# Reshaping a nanobody's interface with a response regulator

The nanobody covered a patch of helices, strands and loops on its target, a response regulator transcription factor from Terasakiella sp. A23, where hydrophobic side chains lay among charged ones. All structures and effects described here came from computation, and none from experiment.

Target sequence: MIRPRILIVEDTQSIRMMAASIVETLGGKVVGVANDGIEAEEKFLKHKPDLTLLDIEMPNRNGIDTLSTLLNIQGDAKIVMLTAVGDISVAERCIRLGACGYLMKDFQSPEFKDGLKQLLDTA

Starting nanobody: QVQLQESGGGLVQAGDSLRLSCAASGRTFSFMDIGWFRQAPGKEREFVAASGVKTYYADSVKGRFTISRNNAKNTVYLQMNSLKPEDTAVYYCVALPFGLNRPVSEPSSYFYWGQGTQVTVSS

This is the structural model for those sequences.
Amino acid sequence: MIRPRILIVEDTQSIRMMAASIVETLGGKVVGVANDGIEAEEKFLKHKPDLTLLDIEMPNRNGIDTLSTLLNIQGDAKIVMLTAVGDISVAERCIRLGACGYLMKDFQSPEFKDGLKQLLDTA
Amino acid sequence: QVQLQESGGGLVQAGDSLRLSCAASGRTFSFMDIGWFRQAPGKEREFVAASGVKTYYADSVKGRFTISRNNAKNTVYLQMNSLKPEDTAVYYCVALPFGLNRPVSEPSSYFYWGQGTQVTVSS
Repeated sequence: MIRPRILIVEDTQSIRMMAASIVETLGGKVVGVANDGIEAEEKFLKHKPDLTLLDIEMPNRNGIDTLSTLLNIQGDAKIVMLTAVGDISVAERCIRLGACGYLMKDFQSPEFKDGLKQLLDTA
Repeated sequence: QVQLQESGGGLVQAGDSLRLSCAASGRTFSFMDIGWFRQAPGKEREFVAASGVKTYYADSVKGRFTISRNNAKNTVYLQMNSLKPEDTAVYYCVALPFGLNRPVSEPSSYFYWGQGTQVTVSS
């Protein structure tokens, strides 16, 4: 069984490490990590991931701009947005721009784990 | 952008069966909770069923209606058996991305709504 190849884009190292651990536990393979949108573009091109987890709230280039950049590179890229804030209007905008999903960064919740597992299984 | 198009509505007799289809345009179908609401004249929108990580049914349709999905065809189906005059309504296909942890039974949870298809059950 081939493990889906995952890129994680998150500016906070502890959050990035926790997300990577959960992805690995749920059967994904973390093939790269990035701390901003510039690094995300580089890692995306290098690793060609099956799924990208992309933090909205990043300092150099926000997650929405990064989403657009990655979709310009690969129009069918599967990108799931991560956020600490469940702003519905932001979520709707991301989906309209082409994101596949939108998860709150509540890593201990069953809802996050179940949602992420479903996304990994369909990647 | 996701667009939802319902089909399969019509006029039937009590006790008949009818199958509704919801075709989704867009590339994110596999990552969405897809469901059905209905609205009878002069009444509020009522949850019917949803298919996503889990499958949910309103109590009023349990045992009679079955929701199913075909991700390869970007289509969700609602099989409606043992129809009653009380099932008469406009049926709306609805969609919500995974991971937002919103209540499936609330109309405000859903980002996308179809145009609706009329189901009329005569006695």

Residues are numbered sequentially along each chain, not by an antibody scheme. Each step modified the working design, meaning the best so far, and its changes were carried forward only if the prediction improved.

## CDR1 and the surface around target Cys100

The first step was Phe31Trp+Arg102Ser. Phe31 lay against target Lys78, Cys100, Leu119 and Thr122, and Arg102, in CDR3, against target Ile88. The variant was predicted to bind worse. It could not be placed reliably on the target. Tryptophan may have been too bulky, but either change could have been responsible.

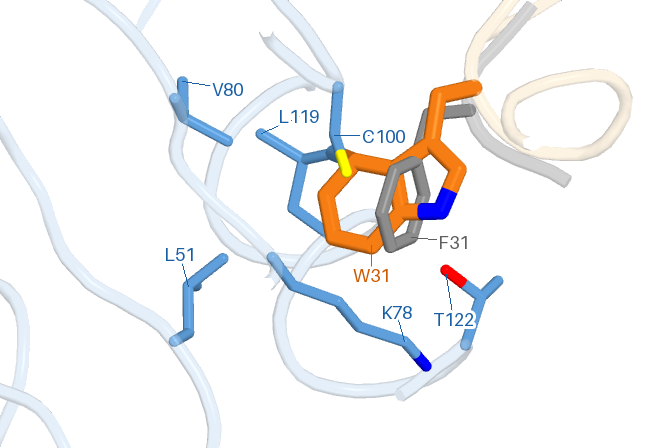
Phe31Trp near target Lys78, Cys100, Leu119 and Thr122, with the old side chain gray, the new one orange and target residues blue. Here and below, any dashes link polar atoms that lie close in one sampled model; the description keeps to bonds found in a majority of the models.

Phe31Arg replaced the same ring alone. The substitution reduced predicted affinity. Its binding geometry was uncertain, but a positive charge probably suited neither the hydrophobic surroundings nor the neighboring target Lys78.

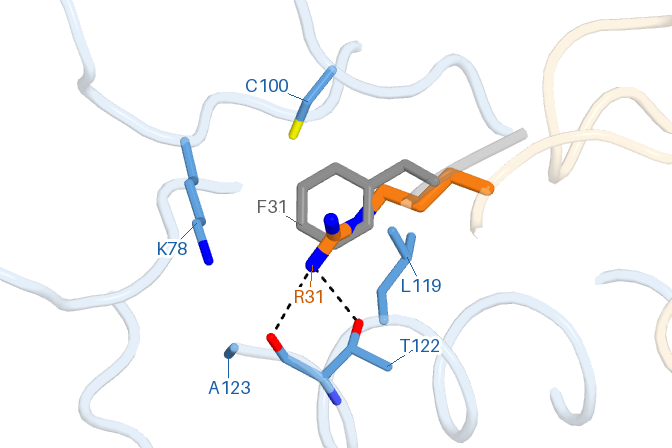
Phe31Arg near target Lys78, Cys100 and Leu119.

Thr28Ile+Arg102Ser altered the residues touching target Cys100 and Ile88, respectively. Grafting the pair onto the working design loosened its modelled grip. No dependable structure emerged, and because Arg102Ser was never tried alone, its share of the loss remained unknown.

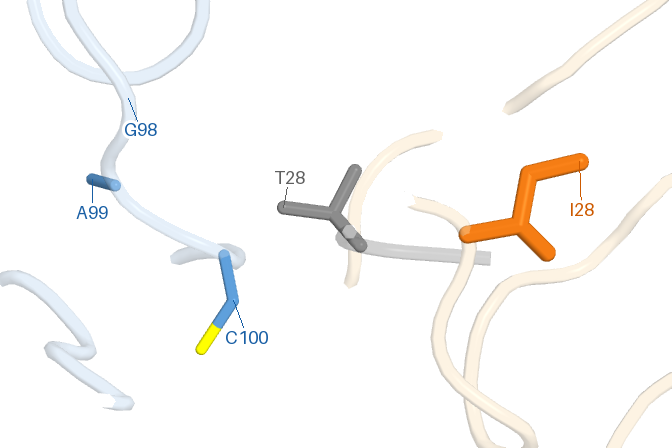
Thr28Ile beside target Gly98, Ala99 and Cys100.

## CDR3 near the target's glutamates

Asn101Phe put an aromatic ring in place of an amide that touched target Glu111. This variant was expected to bind worse. Its placement was unreliable, though a nonpolar ring may have been a poorer neighbor for a carboxylate.

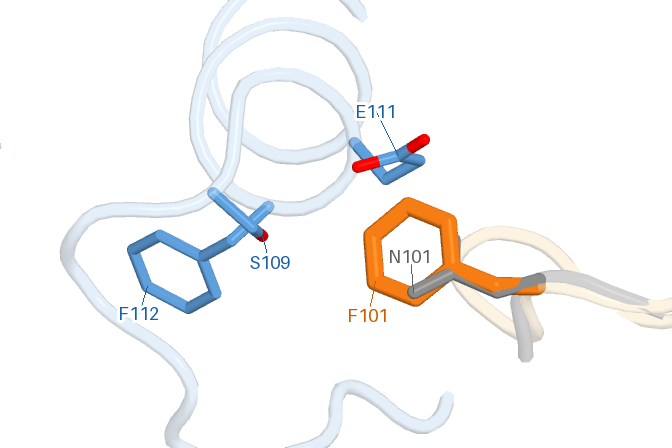
Asn101Phe laid onto the earlier design's pose, near target Ser109, Glu111 and Phe112.

Phe111Trp enlarged a binder ring that rested on target Ile88, Ala91 and Glu92. The substitution enhanced predicted affinity and entered the working design. Tryptophan lay across target Glu92, Ile95 and Arg96. Elsewhere, the backbone of binder Val53 gained a hydrogen bond to target Gln118. Binder Phe98 left that glutamine, reached target Leu103 and formed a backbone-to-backbone hydrogen bond with target Tyr102, while binder Asn101 lost touch with target Glu111. The broader ring apparently helped reseat the nanobody.

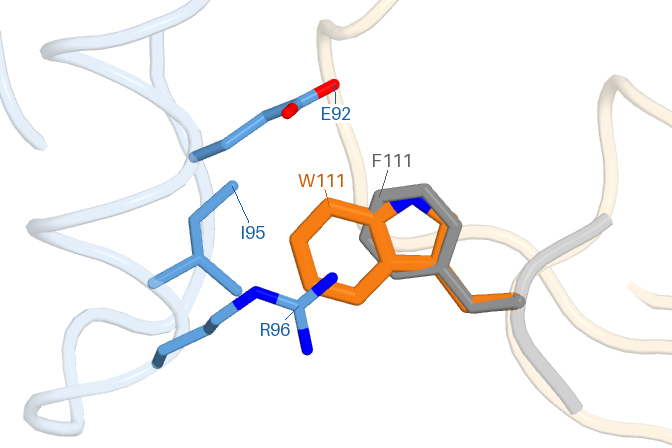
Phe111Trp with target Glu92, Ile95 and Arg96, the old binder laid onto the new pose.

## Across the three binding loops

Phe31Leu put a smaller hydrophobic side chain where the ring met target Lys78, Cys100, Leu119 and Thr122. It loosened the working design's computed grip. Leucine retained only Cys100 and Leu119, and binder Arg27 lost its hydrogen bond to the backbone of target Ala77. Leucine seemed too small to span the site.

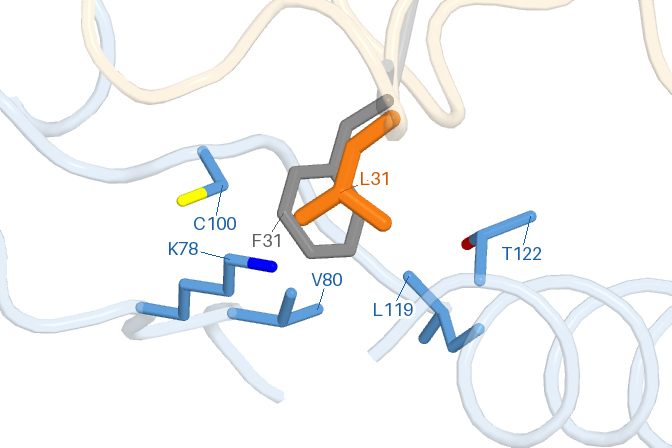
Phe31Leu among target Lys78, Cys100, Leu119 and Thr122.

Arg102Tyr replaced a binder arginine that now only grazed target Glu92. The variant was predicted to bind about the same, so arginine stayed. Tyrosine touched target Ile88 and hydrogen-bonded to Glu92, and binder Phe98 reached target Gly101, yet these added contacts brought no clear benefit.

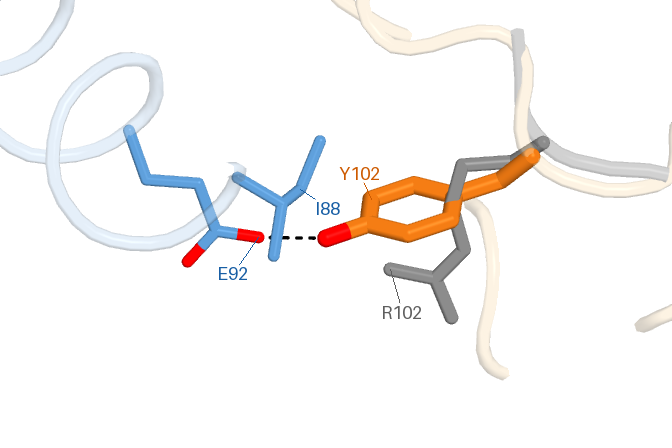
Arg102Tyr beside target Ile88 and Glu92.

Next came Arg27Met+Phe98Val. Arg27 touched target Asp76 and hydrogen-bonded to the backbone of target Gly75, Ala77 and Gly98. Phe98, besides its backbone bond, contacted target Tyr102, Leu103, Gly115 and Leu119. The substitutions greatly reduced predicted affinity and left no trustworthy model of the complex. Removing hydrogen-bond donors and removing a large ring could both have contributed.

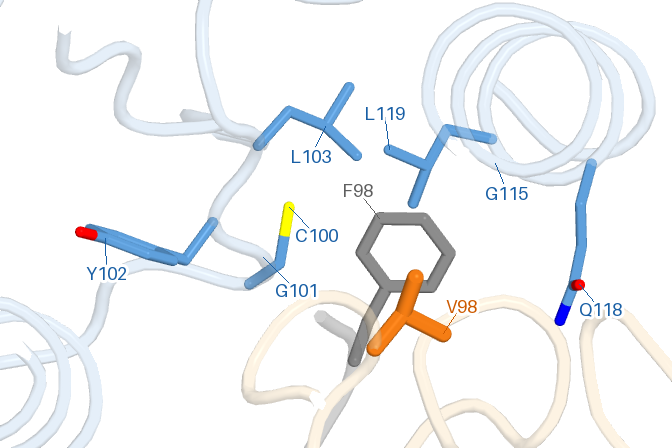
Phe98Val near target Tyr102, Leu103, Gly115 and Leu119.

Phe31Leu+Val53Ser paired the earlier leucine with a change in CDR2, where Val53 touched target Asp114 and bonded through its backbone to target Gln118. Together they loosened the modelled grip. Leucine again missed target Lys78 and Thr122, while serine only skimmed Gln118. Since leucine alone had been unfavorable, serine's own cost was unclear.

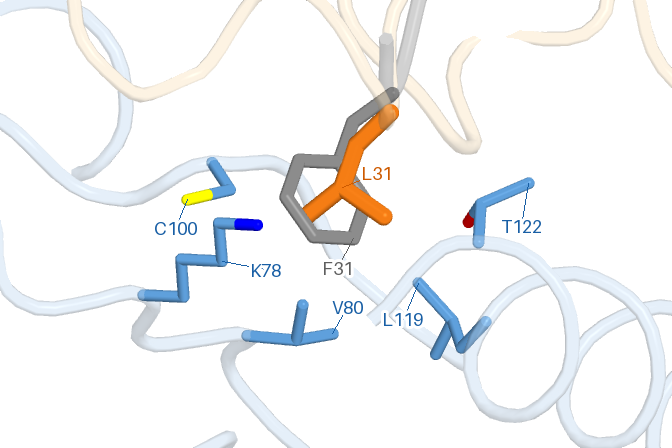
Phe31Leu with target Lys78, Val80, Cys100, Leu119 and Thr122.

Arg102Glu+Trp111Leu reversed a charge at the fringe of target Glu92 and removed the ring covering target Glu92, Ile95 and Arg96. The variant was predicted to bind far worse, and its position on the target was uncertain. Lost aromatic surface and repulsion between glutamates were both plausible causes.

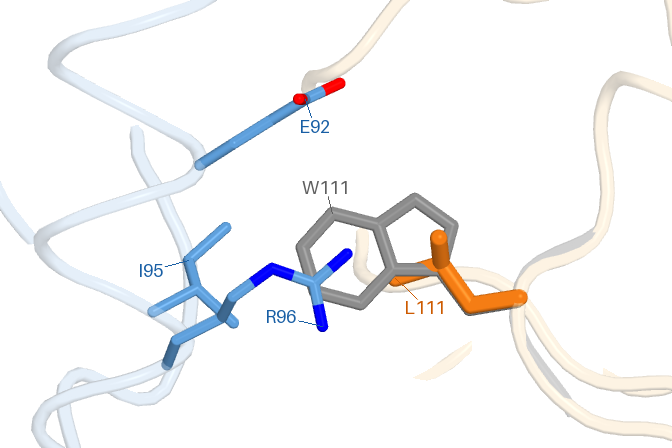
Trp111Leu laid onto the earlier design's pose, near target Glu92, Ile95 and Arg96.

## Around target Gln118 and Tyr102

Gly52Glu added an acidic side chain where the binder made only faint contact with target Gln118. The substitution reduced computed affinity. Glutamate engaged Gln118 no better, and binder Val53 lost its backbone bond to that residue. Glycine may have allowed the loop shape that this bond needed.

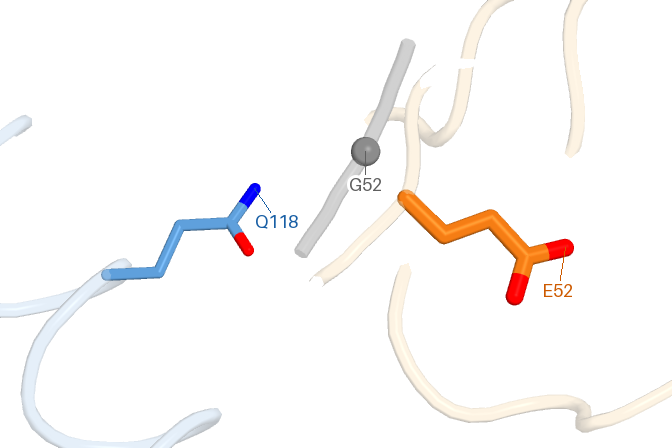
Gly52Glu beside target Gln118.

Phe98Tyr added a hydroxyl to the ring lying among target Tyr102, Leu103, Gly115 and Leu119. This loosened the working design's predicted grip. Tyrosine touched target Gln118 and Leu119 and hydrogen-bonded to the glutamine, but the backbone bond to target Tyr102 disappeared, as did binder Leu100's contact with target Glu92. Satisfying the hydroxyl probably drew the ring out of its seat.

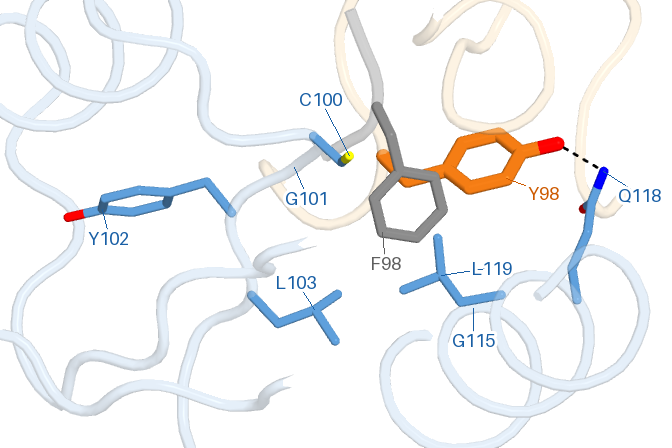
Phe98Tyr near target Tyr102, Leu103, Gln118 and Leu119.

Leu100Arg introduced a charge where leucine touched target Ile88, Glu92, Ile95 and Tyr102. The variant was expected to bind worse. Arginine kept the Tyr102 contact and formed a salt bridge with Glu92, while the backbone of binder Gly99 bonded to target Tyr102. Those gains perhaps failed to repay the cost of confining a long, well-hydrated side chain.

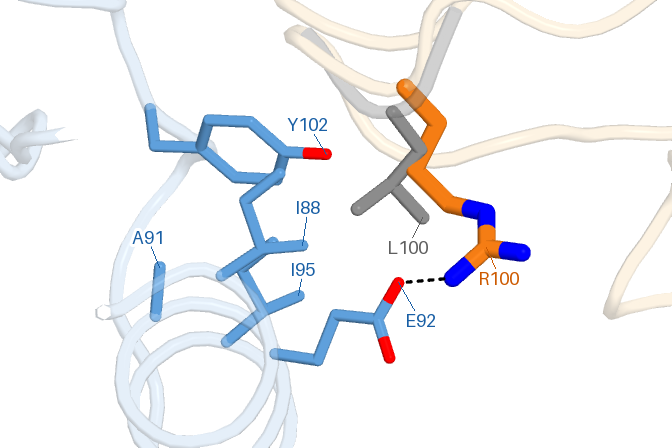
Leu100Arg among target Ile88, Glu92, Ile95 and Tyr102.

Phe98Leu swapped the ring contacting target Tyr102, Leu103, Gly115 and Leu119 for a branched chain. The substitution reduced predicted affinity. The backbone bond survived, but the side chain reached only Leu119, and binder Arg27 lost its bond to target Ala77. Filling this site apparently mattered alongside the backbone pairing.

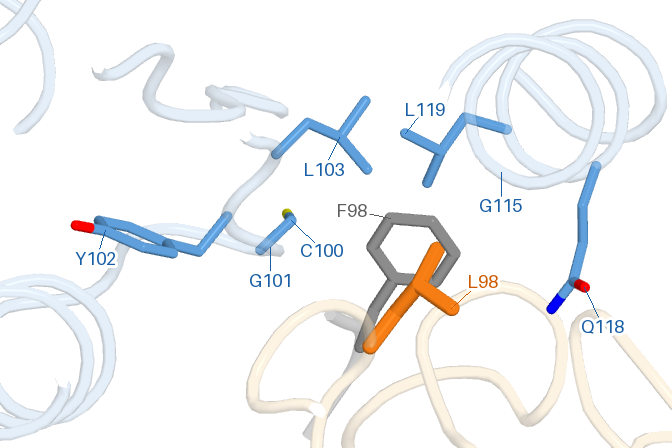
Phe98Leu near target Tyr102, Leu103, Gly115 and Leu119.

## The flanks of CDR1 and CDR3

Ser30Ile+Leu100Val enlarged a residue that scarcely reached target Thr122 and shortened the leucine touching target Ile88, Glu92, Ile95 and Tyr102. Grafting them onto the working design improved its modelled grip, and both were kept. Ile30 settled against Thr122, while Val100 retained only Tyr102. Binder Phe98 reached target Gly101, and the backbone of binder Gly99 bonded to target Tyr102. Added nonpolar contact in CDR1 or a closer approach by CDR3 could have explained the gain, but neither change was isolated.

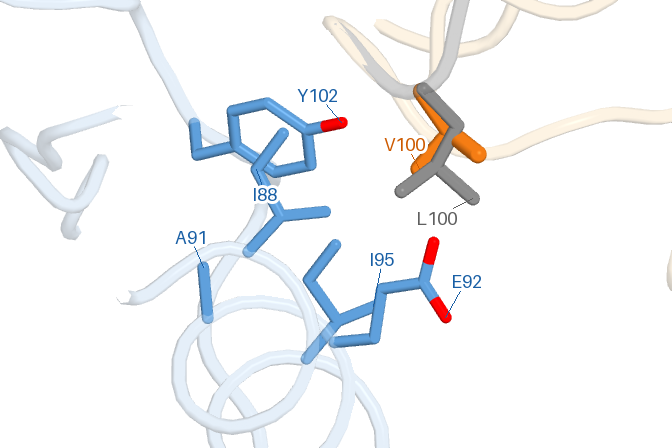
Leu100Val with target Ile88, Glu92, Ile95 and Tyr102.

Arg27Tyr replaced an arginine that now touched target Asp76 and bonded to the backbone of target Gly75 and Gly98. The variant was predicted to bind better and became the working design. Tyrosine preserved the Asp76 contact and the Gly98 bond but lost the Gly75 bond. The contacts alone did not explain the gain; a stiffer, uncharged side chain may have cost less to hold there.

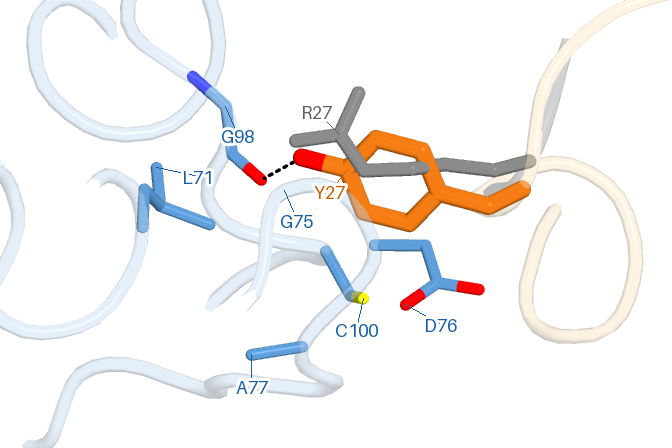
Arg27Tyr beside target Gly75, Asp76, Ala77 and Gly98.

Tyr27Arg+Phe31Leu removed that tyrosine from target Asp76 and Gly98, along with the ring now spanning target Lys78, Cys100, Leu119, Thr122 and Ala123. The substitutions sharply reduced predicted affinity. Arginine merely brushed Gly98 without recovering its earlier bonds, and leucine held only Cys100 and Leu119. Given the earlier single changes, both probably contributed.

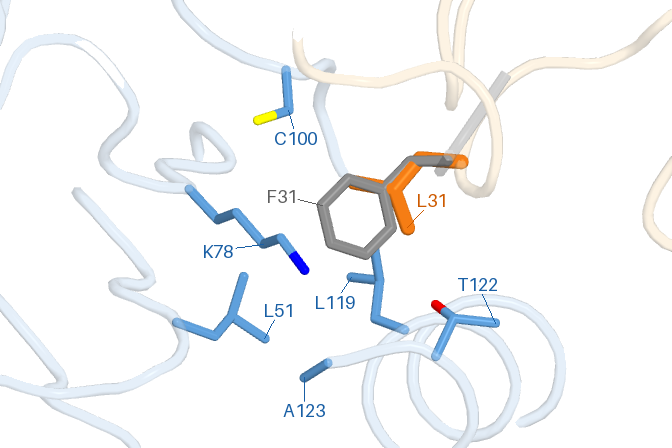
Phe31Leu near target Lys78, Cys100, Leu119, Thr122 and Ala123.

Ser108Glu changed a CDR3 residue that had no persistent contact with the target. It loosened the working design's computed grip. Glutamate found no lasting partner either, so direct contacts offered no explanation.

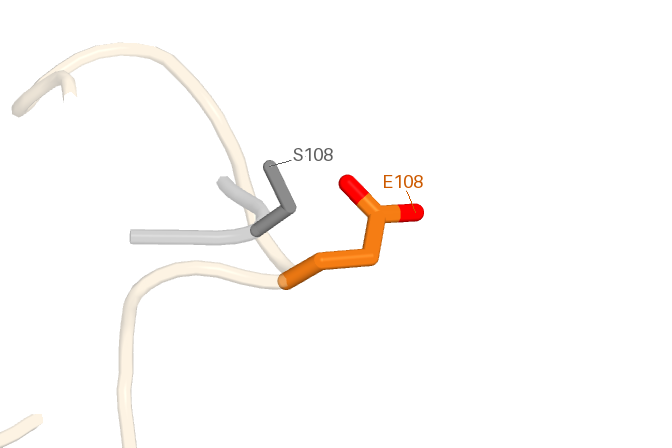
Ser108Glu, with no target residue close enough to be drawn.

## The interface as a whole

The best design combined Arg27Tyr+Ser30Ile+Leu100Val+Phe111Trp. It was predicted to bind far better than the starting nanobody, although its interface was modelled with only moderate confidence.

Final nanobody: QVQLQESGGGLVQAGDSLRLSCAASGYTFIFMDIGWFRQAPGKEREFVAASGVKTYYADSVKGRFTISRNNAKNTVYLQMNSLKPEDTAVYYCVALPFGVNRPVSEPSSYWYWGQGTQVTVSS

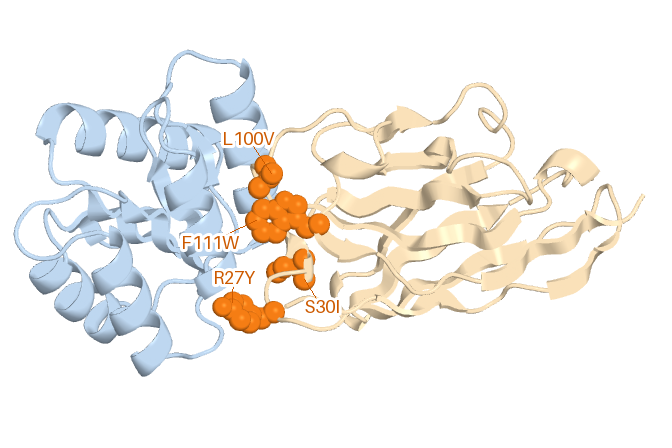
The final complex, with the target pale blue, the binder pale orange and side chains that differ from the start as orange spheres.

The predictions favored an interface carried by aromatic binder residues: Tyr27 beside target Asp76 and Gly98, Phe31 between target Lys78, Cys100 and Leu119, Phe98 against target Tyr102, Leu103 and Leu119, and Trp111 across target Glu92, Ile95 and Arg96. They also favored the branched hydrophobic residues Ile30 and Val100 as a pair. Supporting hydrogen bonds ran from the binder's backbone at Phe98 and Gly99 to target Tyr102, and at Val53 to target Gln118. Binder Arg102 ended in a salt bridge with target Glu92, though tyrosine had earlier served about as well.

The predictions argued against shrinking either binder phenylalanine to leucine, adding a hydroxyl at position 98 or putting phenylalanine at 101. They likewise disfavored arginine at binder positions 31 and 100 and glutamate at 52 and 108. On this surface, a well-fitted ring was generally a better prospect than an extra side-chain hydrogen bond or salt bridge.